The starting design was a 66-residue minibinder set against Tripartite motif-containing protein 3 from oysters (Ostreidae), or possibly a single domain of it.

Starting binder: SEKTYTIIIDLDGPSNVAVLINKKVITVKSPIGEVDFENDGVKYTLKAEIKRKDGKPVLELTLTQL

Target: MNLDICVADGHNNAIIVVNCAGKLRFRYTGIFNPIGIATDSQGRILAVEAPENRIHILDQDGQFLRYIDNCGLLTPWGLSVDNDDKLIVLRRDSGNVKKIQYCQ

Computed backbone of the complex, before any changes:
Amino acid sequence: MNLDICVADGHNNAIIVVNCAGKLRFRYTGIFNPIGIATDSQGRILAVEAPENRIHILDQDGQFLRYIDNCGLLTPWGLSVDNDDKLIVLRRDSGNVKKIQYCQ
Amino acid sequence: SEKTYTIIIDLDGPSNVAVLINKKVITVKSPIGEVDFENDGVKYTLKAEIKRKDGKPVLELTLTQL
């Protein structure tokens, strides 16, 4: 559902997804201190695991697909996905923006 | 008429919380974040607020169809 609400709860090391009626769809706990989140055109969830300098990719049902950790990510903080499903990463320390084509 | 839904999510301690709906992100540090968006021609507001309930932090989400 495109009105699902995705919550990155950094203190509790979890990503929580509820539907718009408030029913829990899933809780993903394989991530440490998630702080930035985005979705792509296929409903995948991308979340920053800041202490590990990597990004988790989940499918729309919360199943882990893969990391993004081999593209020179340093201090990732903010995420967005553009209309071409390219990942835009804001780095915390420099404010620089990196644009990453992640596999698909 | 206008519809409003309220969703409560228990938090387990103080945190910065990021909330994503319809590709829009609210970062909720204190006390309230809010975003407007449109889906299939229908306008919505999502409000996100960290509150205390029984001394514990909760995330209150209020989705309003306009």

The binder's second strand paired with a target strand, Ala18 and Leu20 forming backbone hydrogen bonds to target Ala8 and Cys6. Around this seam, mostly nonpolar binder side chains covered target Leu3, Ile5, Val7 and Val18. All structures and binding effects described here were computed, and experiments might show something different.

## Round 1: Leu61→Met

Swapping Leu61→Met in the binder's sixth strand left predicted binding about the same. Leucine had rested on target Ile5, and the longer methionine reached target Val7 as well, while binder Ile9 met target Ile16. The added contact brought no clear benefit, so the starting design remained the current lead.

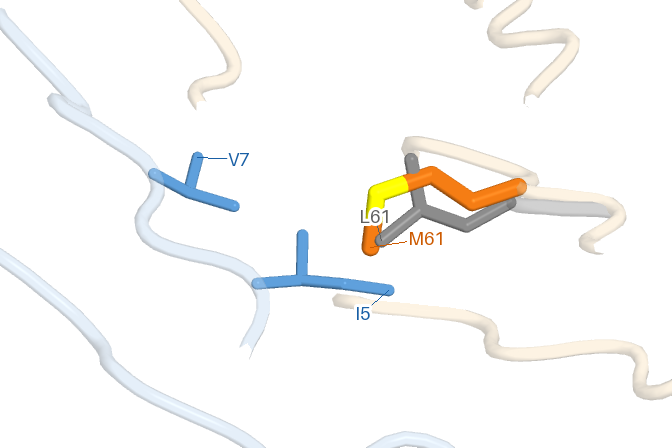
Leu61→Met beside target Ile5 and Val7, with the old side chain gray, the new one orange and target residues blue. These views use one predicted model apiece and draw its polar contacts as dashes; the text follows the consensus of the predictions, so the two can differ.

## Round 2: Leu59→Trp

On the same strand, Leu59→Trp had a negative predicted effect. Leucine had lain against target Val7, but the variant could not be placed reliably. The indole ring may have been too bulky for that space.

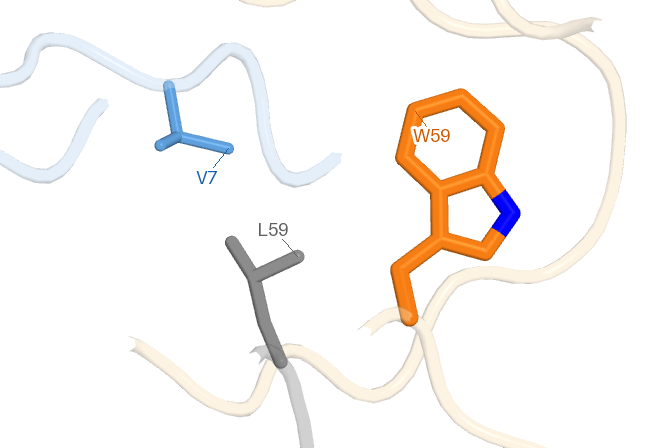
Leu59→Trp with target Val7.

## Round 3: Asn16→Leu and Leu20→Ser

Together, Asn16→Leu in a binder loop and Leu20→Ser in the second strand made little difference to predicted binding. Position 16 only grazed the target either way. Leu20 had packed against target Cys6, Ile37, Ala38 and Thr39; serine kept the strand pairing and some packing, and hydrogen-bonded to target Thr39. That bonding, with new contacts from binder Lys23 and Val25, may have offset the smaller side chain. Neither swap was kept.

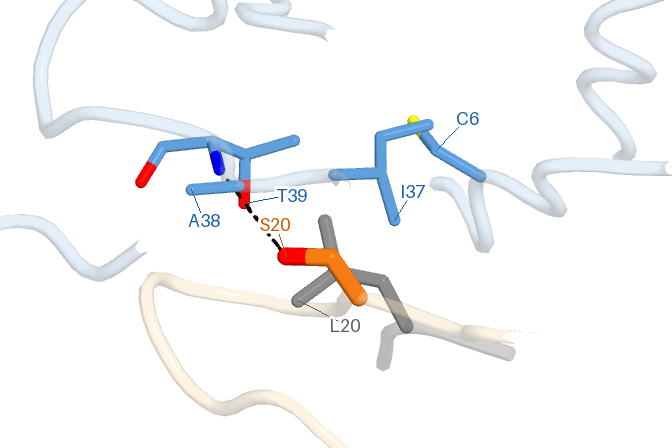
Leu20→Ser with target Cys6, Ile37, Ala38 and Thr39.

## Round 4: Val19→Arg

Predicted binding was far weaker with Val19→Arg in the second strand. Valine had covered target Val7, and no dependable pose emerged for the variant. A long, charged side chain was probably ill suited to this nonpolar surface.

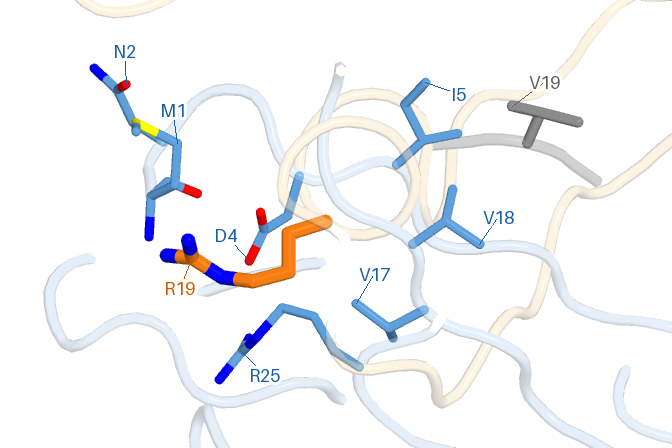
Val19→Arg laid onto the earlier design's pose, with target residues including Asp4, Ile5, Val17 and Val18.

## Round 5: Ile9→Leu and Phe37→Tyr

Combining Ile9→Leu in the first strand with Phe37→Tyr in the fourth weakened predicted binding. Ile9 had brushed target Val7, Ile16 and Val18, while Phe37 sat on target Leu3. The variant's placement was uncertain, and neither the shifted branching nor the added hydroxyl could be singled out.

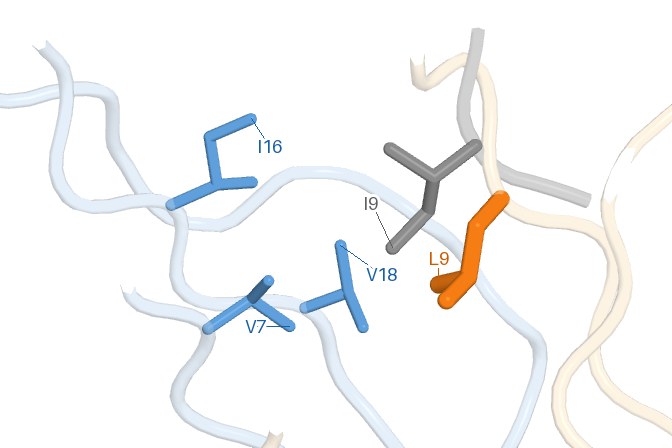
Ile9→Leu with target Val7, Ile16 and Val18.

## Round 6: Asn39→Lys and Leu63→Phe

The predicted effect of Asn39→Lys in the fourth strand and Leu63→Phe in the sixth was positive. Lysine lay on target Leu3, as asparagine had. Leu63 had only skimmed target Cys20, whereas phenylalanine reached target Met1 and Ile5. Binder Ile9 also settled onto target Ile16 and Val18, though binder Val19 lost its packing on target Val7. Broader nonpolar coverage may explain the gain, but the swaps were not tested separately. Both entered the current lead.

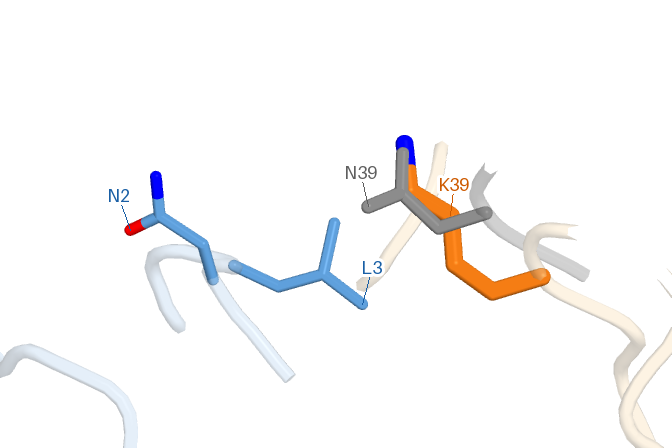
Asn39→Lys with target Asn2 and Leu3.

## Round 7: Ala18→Leu and Leu20→Ser

The second-strand pair Ala18→Leu and Leu20→Ser gave weaker predicted binding. Leu18 added packing on target Ile35, while Ser20 hydrogen-bonded to target Thr39 but packed only on target Ile37. In the binder loop, Gly13 and Ser15 lost bonds to target Asn12 and His11. The losses apparently outweighed the gains, and the pair was dropped.

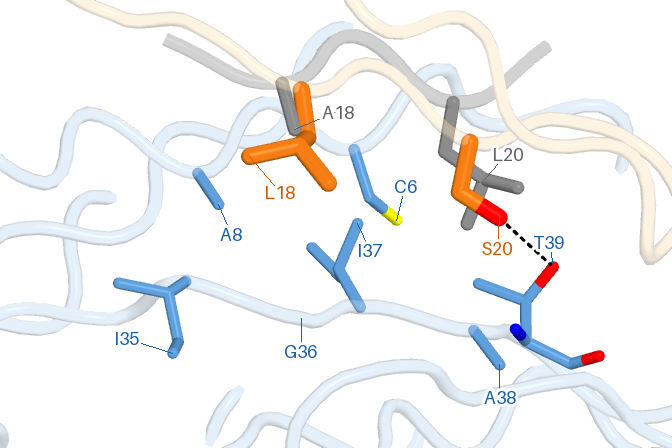
Ala18→Leu and Leu20→Ser with target Cys6, Ala8 and Ile35 through Thr39.

## Round 8: Gly13→Lys and Ala18→Leu

With Gly13→Lys in the loop and Ala18→Leu, predicted binding became stronger. Lys13 retained the backbone bond to target Asn12, and also lay against target His11 and bonded to its backbone. Leu18 kept the strand pairing and spread over target Ala8, Ile35, Gly36 and Ile37, which alanine's methyl had not covered. Either larger side chain could have helped, and both were carried forward.

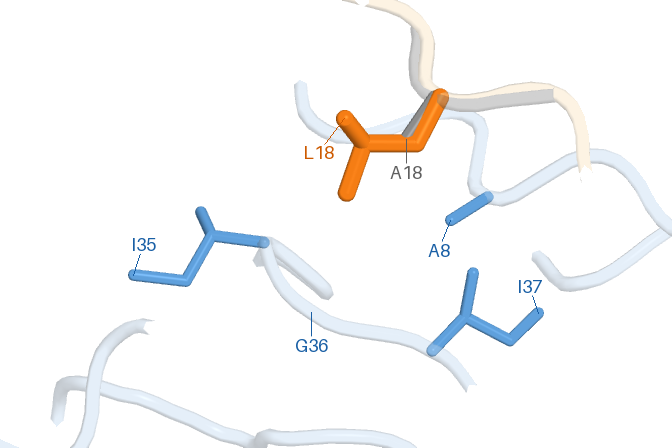
Ala18→Leu with target Ala8, Ile35, Gly36 and Ile37.

## Round 9: Leu20→Ser

On its own, Leu20→Ser had a strongly negative predicted effect. The backbone bond to target Cys6 survived, but serine packed only on target Ile37, and neighboring binder Leu18 lost much of its packing. The hydrogen bonds to target Thr39 seen in round 3 were absent, so perhaps little compensated for the missing leucine this time.

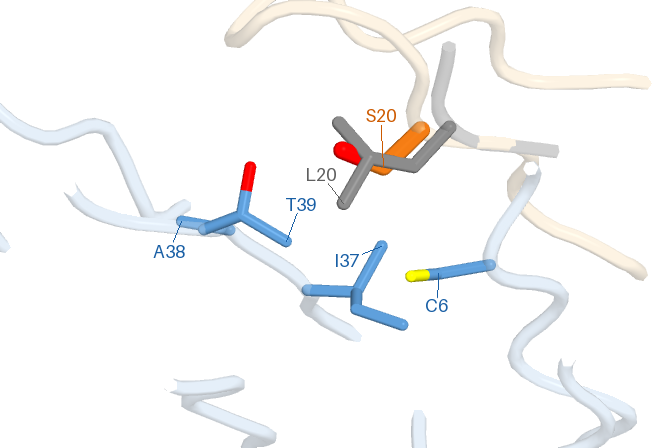
Leu20→Ser beside target Cys6, Ile37, Ala38 and Thr39.

## Round 10: Ser15→Asn and Leu20→Trp

Predicted binding was much weaker after Ser15→Asn in the loop and Leu20→Trp. Ser15 had hydrogen-bonded to target Asp9 and the backbone of target Gly10 and His11, while Leu20 had nestled by target Cys6 and Ile37. Either replacement might have crowded its site, but without a trustworthy pose the cause stayed open.

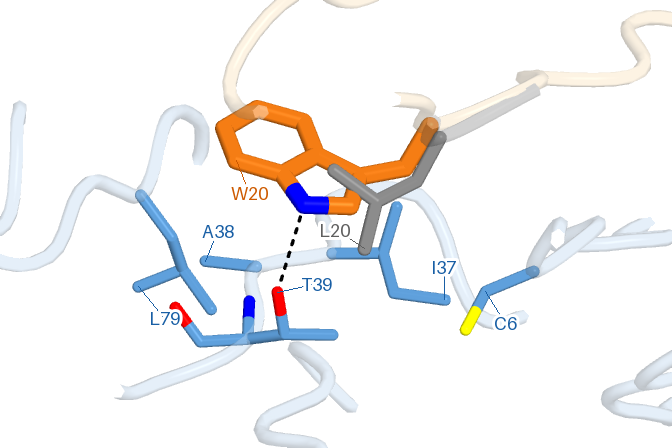
Leu20→Trp with target Cys6, Ile37, Ala38, Thr39 and Leu79.

## Round 11: Ile9→Leu and Lys13→His

Pairing Ile9→Leu with Lys13→His produced a large negative predicted effect. Packing between position 9 and target Val18 loosened, and histidine hardly reached target His11 and Asn12, where lysine had bonded. Binder Ser15 also lost its hydrogen bonds, suggesting that the disturbance spread along the loop.

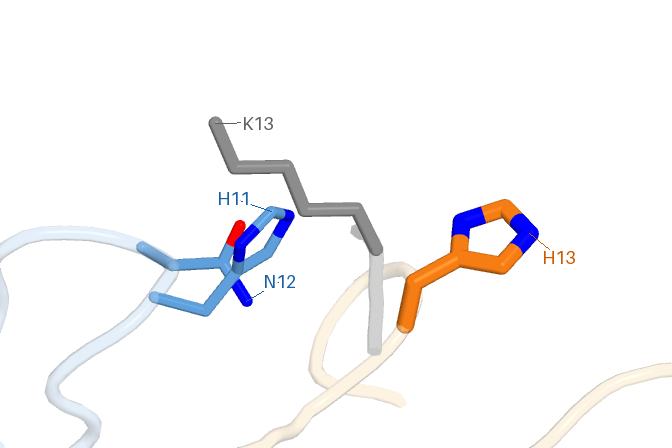
Lys13→His with target His11 and Asn12.

## Round 12: Ser15→Thr and Val17→Gln

Ser15→Thr in the loop and Val17→Gln in the second strand left predicted binding far weaker. Threonine engaged target His11 but gave up serine's bonds to target Asp9 and Gly10. Glutamine made no lasting contact where valine had lightly touched the target. The binder shifted, losing backbone pairing with target Ala8 and Gly10, which probably contributed to the decline.

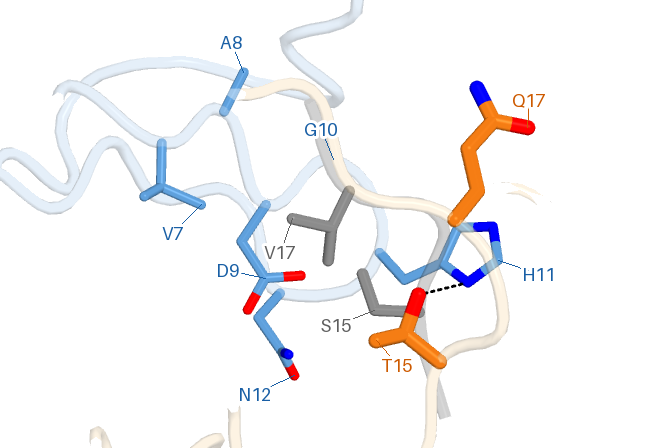
Ser15→Thr and Val17→Gln with target Val7 through Asn12.

## Round 13: Tyr5→Pro and Asn16→Ala

The predicted effect was sharply negative for Tyr5→Pro in the first strand with Asn16→Ala in the loop. Proline, which cannot donate a hydrogen bond, lost tyrosine's bond to the backbone of target Cys20. Asn16 had by now bonded to target Gly10 and His11, whereas alanine paired with target Ala8, hinting at a slip in strand register. Either swap could have been responsible.

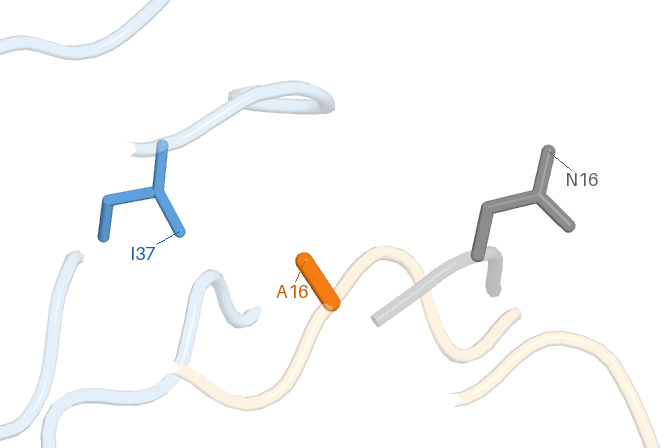
Asn16→Ala with target Ile37, the old binder laid onto the new pose.

## Round 14: Leu18→Met and Lys39→Gly

Leu18→Met together with Lys39→Gly made predicted binding much weaker. Methionine preserved the backbone pairing but packed only on target Ile35, and glycine lost the contact with target Leu3. Nonpolar coverage thus shrank at both sites, and glycine may also have loosened the binder's fourth strand.

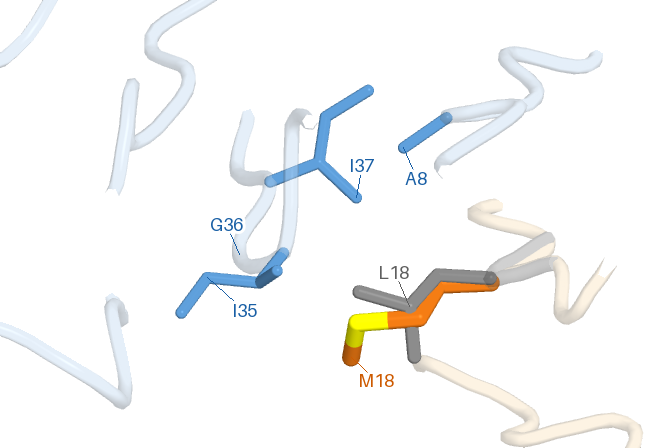
Leu18→Met with target Ala8, Ile35, Gly36 and Ile37.

## Round 15: Asn16→Pro

The lone swap Asn16→Pro had a strongly negative predicted effect. The backbone pairing with target Gly10 and the hydrogen bond to target His11 disappeared. Proline lacks both a backbone NH and a polar side chain, and its rigid ring may have distorted the loop too.

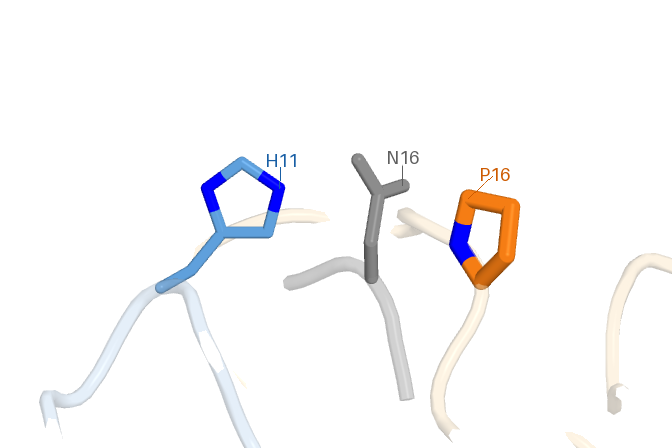
Asn16→Pro with target His11.

## Round 16: Tyr5→Asn

Predicted binding was stronger with Tyr5→Asn in the first strand. Asparagine kept a hydrogen bond to the backbone of target Cys20 without the ring's packing. Binder Ile7, Ile9 and Leu11 gained contacts with target Val18, Ile16 and Asn12, respectively, though binder Leu18 lost packing on target Ala8. The smaller polar residue may have let the strand settle more closely. The swap joined the current lead.

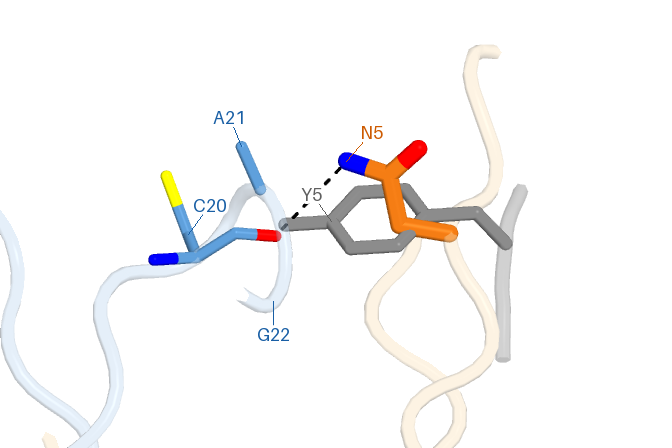
Tyr5→Asn with target Cys20, Ala21 and Gly22.

## Round 17: Ser15→Tyr

In the loop, Ser15→Tyr greatly weakened predicted binding. Tyrosine still lay against target His11, but serine's hydrogen bonds were gone, as were those from binder Leu11 and Lys13 to target Asn12. A hydroxyl at the end of a ring presumably could not replace one close to the backbone.

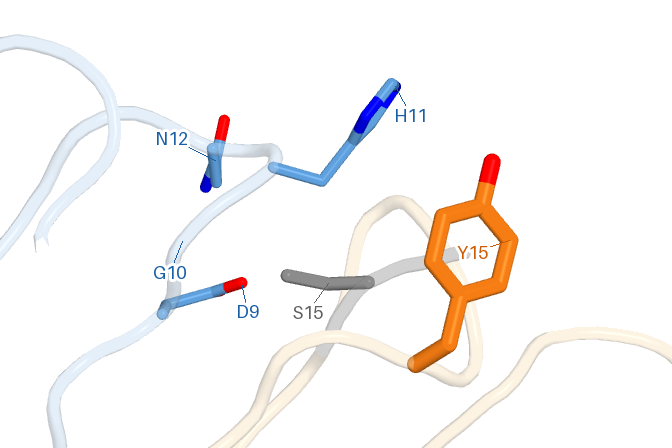
Ser15→Tyr with target Asp9, Gly10, His11 and Asn12.

## Round 18: Leu20→Lys and Val25→Gln

For Leu20→Lys with Val25→Gln in the third strand, the predicted effect was strongly negative. Lysine kept the strand pairing but lost packing on target Cys6 and Thr39, and binder Leu18 came off target Ile35. Position 25 only grazed target Ile37 before and after. Charge in a largely nonpolar site was a plausible cause, though it was not isolated.

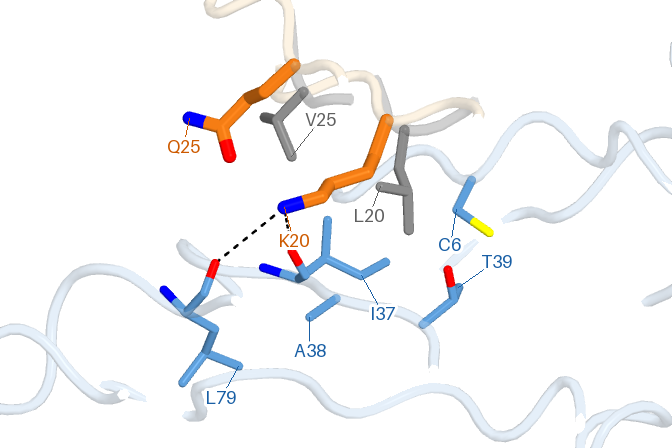
Leu20→Lys and Val25→Gln with target Cys6, Ile37, Ala38, Thr39 and Leu79.

## What the target wants

The best design came from round 16 and carried Tyr5→Asn, Gly13→Lys, Ala18→Leu, Asn39→Lys and Leu63→Phe. Its predicted binding was far stronger than the starting design's, and its interface was modelled with confidence.

Final binder: SEKTNTIIIDLDKPSNVLVLINKKVITVKSPIGEVDFEKDGVKYTLKAEIKRKDGKPVLELTFTQL

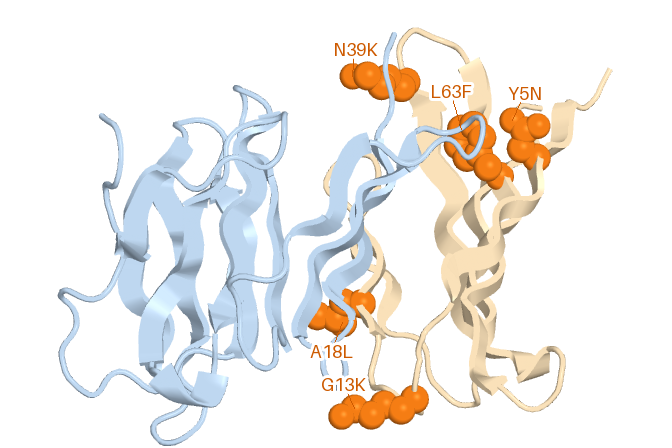
The whole final complex, with the target pale blue, the binder pale orange and side chains that differ from the start as orange spheres.

The predictions favored a binder whose backbone at positions 16, 18 and 20 paired with target Gly10, Ala8 and Cys6, with leucines at 18 and 20 covering target Ile35 through Thr39. Against target Asp9 through Asn12, they favored a polar loop with a small hydroxyl at Ser15, an amide at Asn16 and a long side chain at Lys13. Nonpolar binder residues at 7, 9, 37, 59 and 61 covered the neighboring hydrophobic surface, and a compact hydrogen-bonding residue suited position 5. Lys13 and Leu18 were adopted together, as were Lys39 and Phe63, so their individual worth remained uncertain.

The predictions disfavored arginine at binder position 19, tryptophan at 59, proline at 16 and tyrosine at 15. Smaller replacements for Ser15 also fared poorly, though only in paired swaps, and no variant lacking Leu20 improved predicted binding.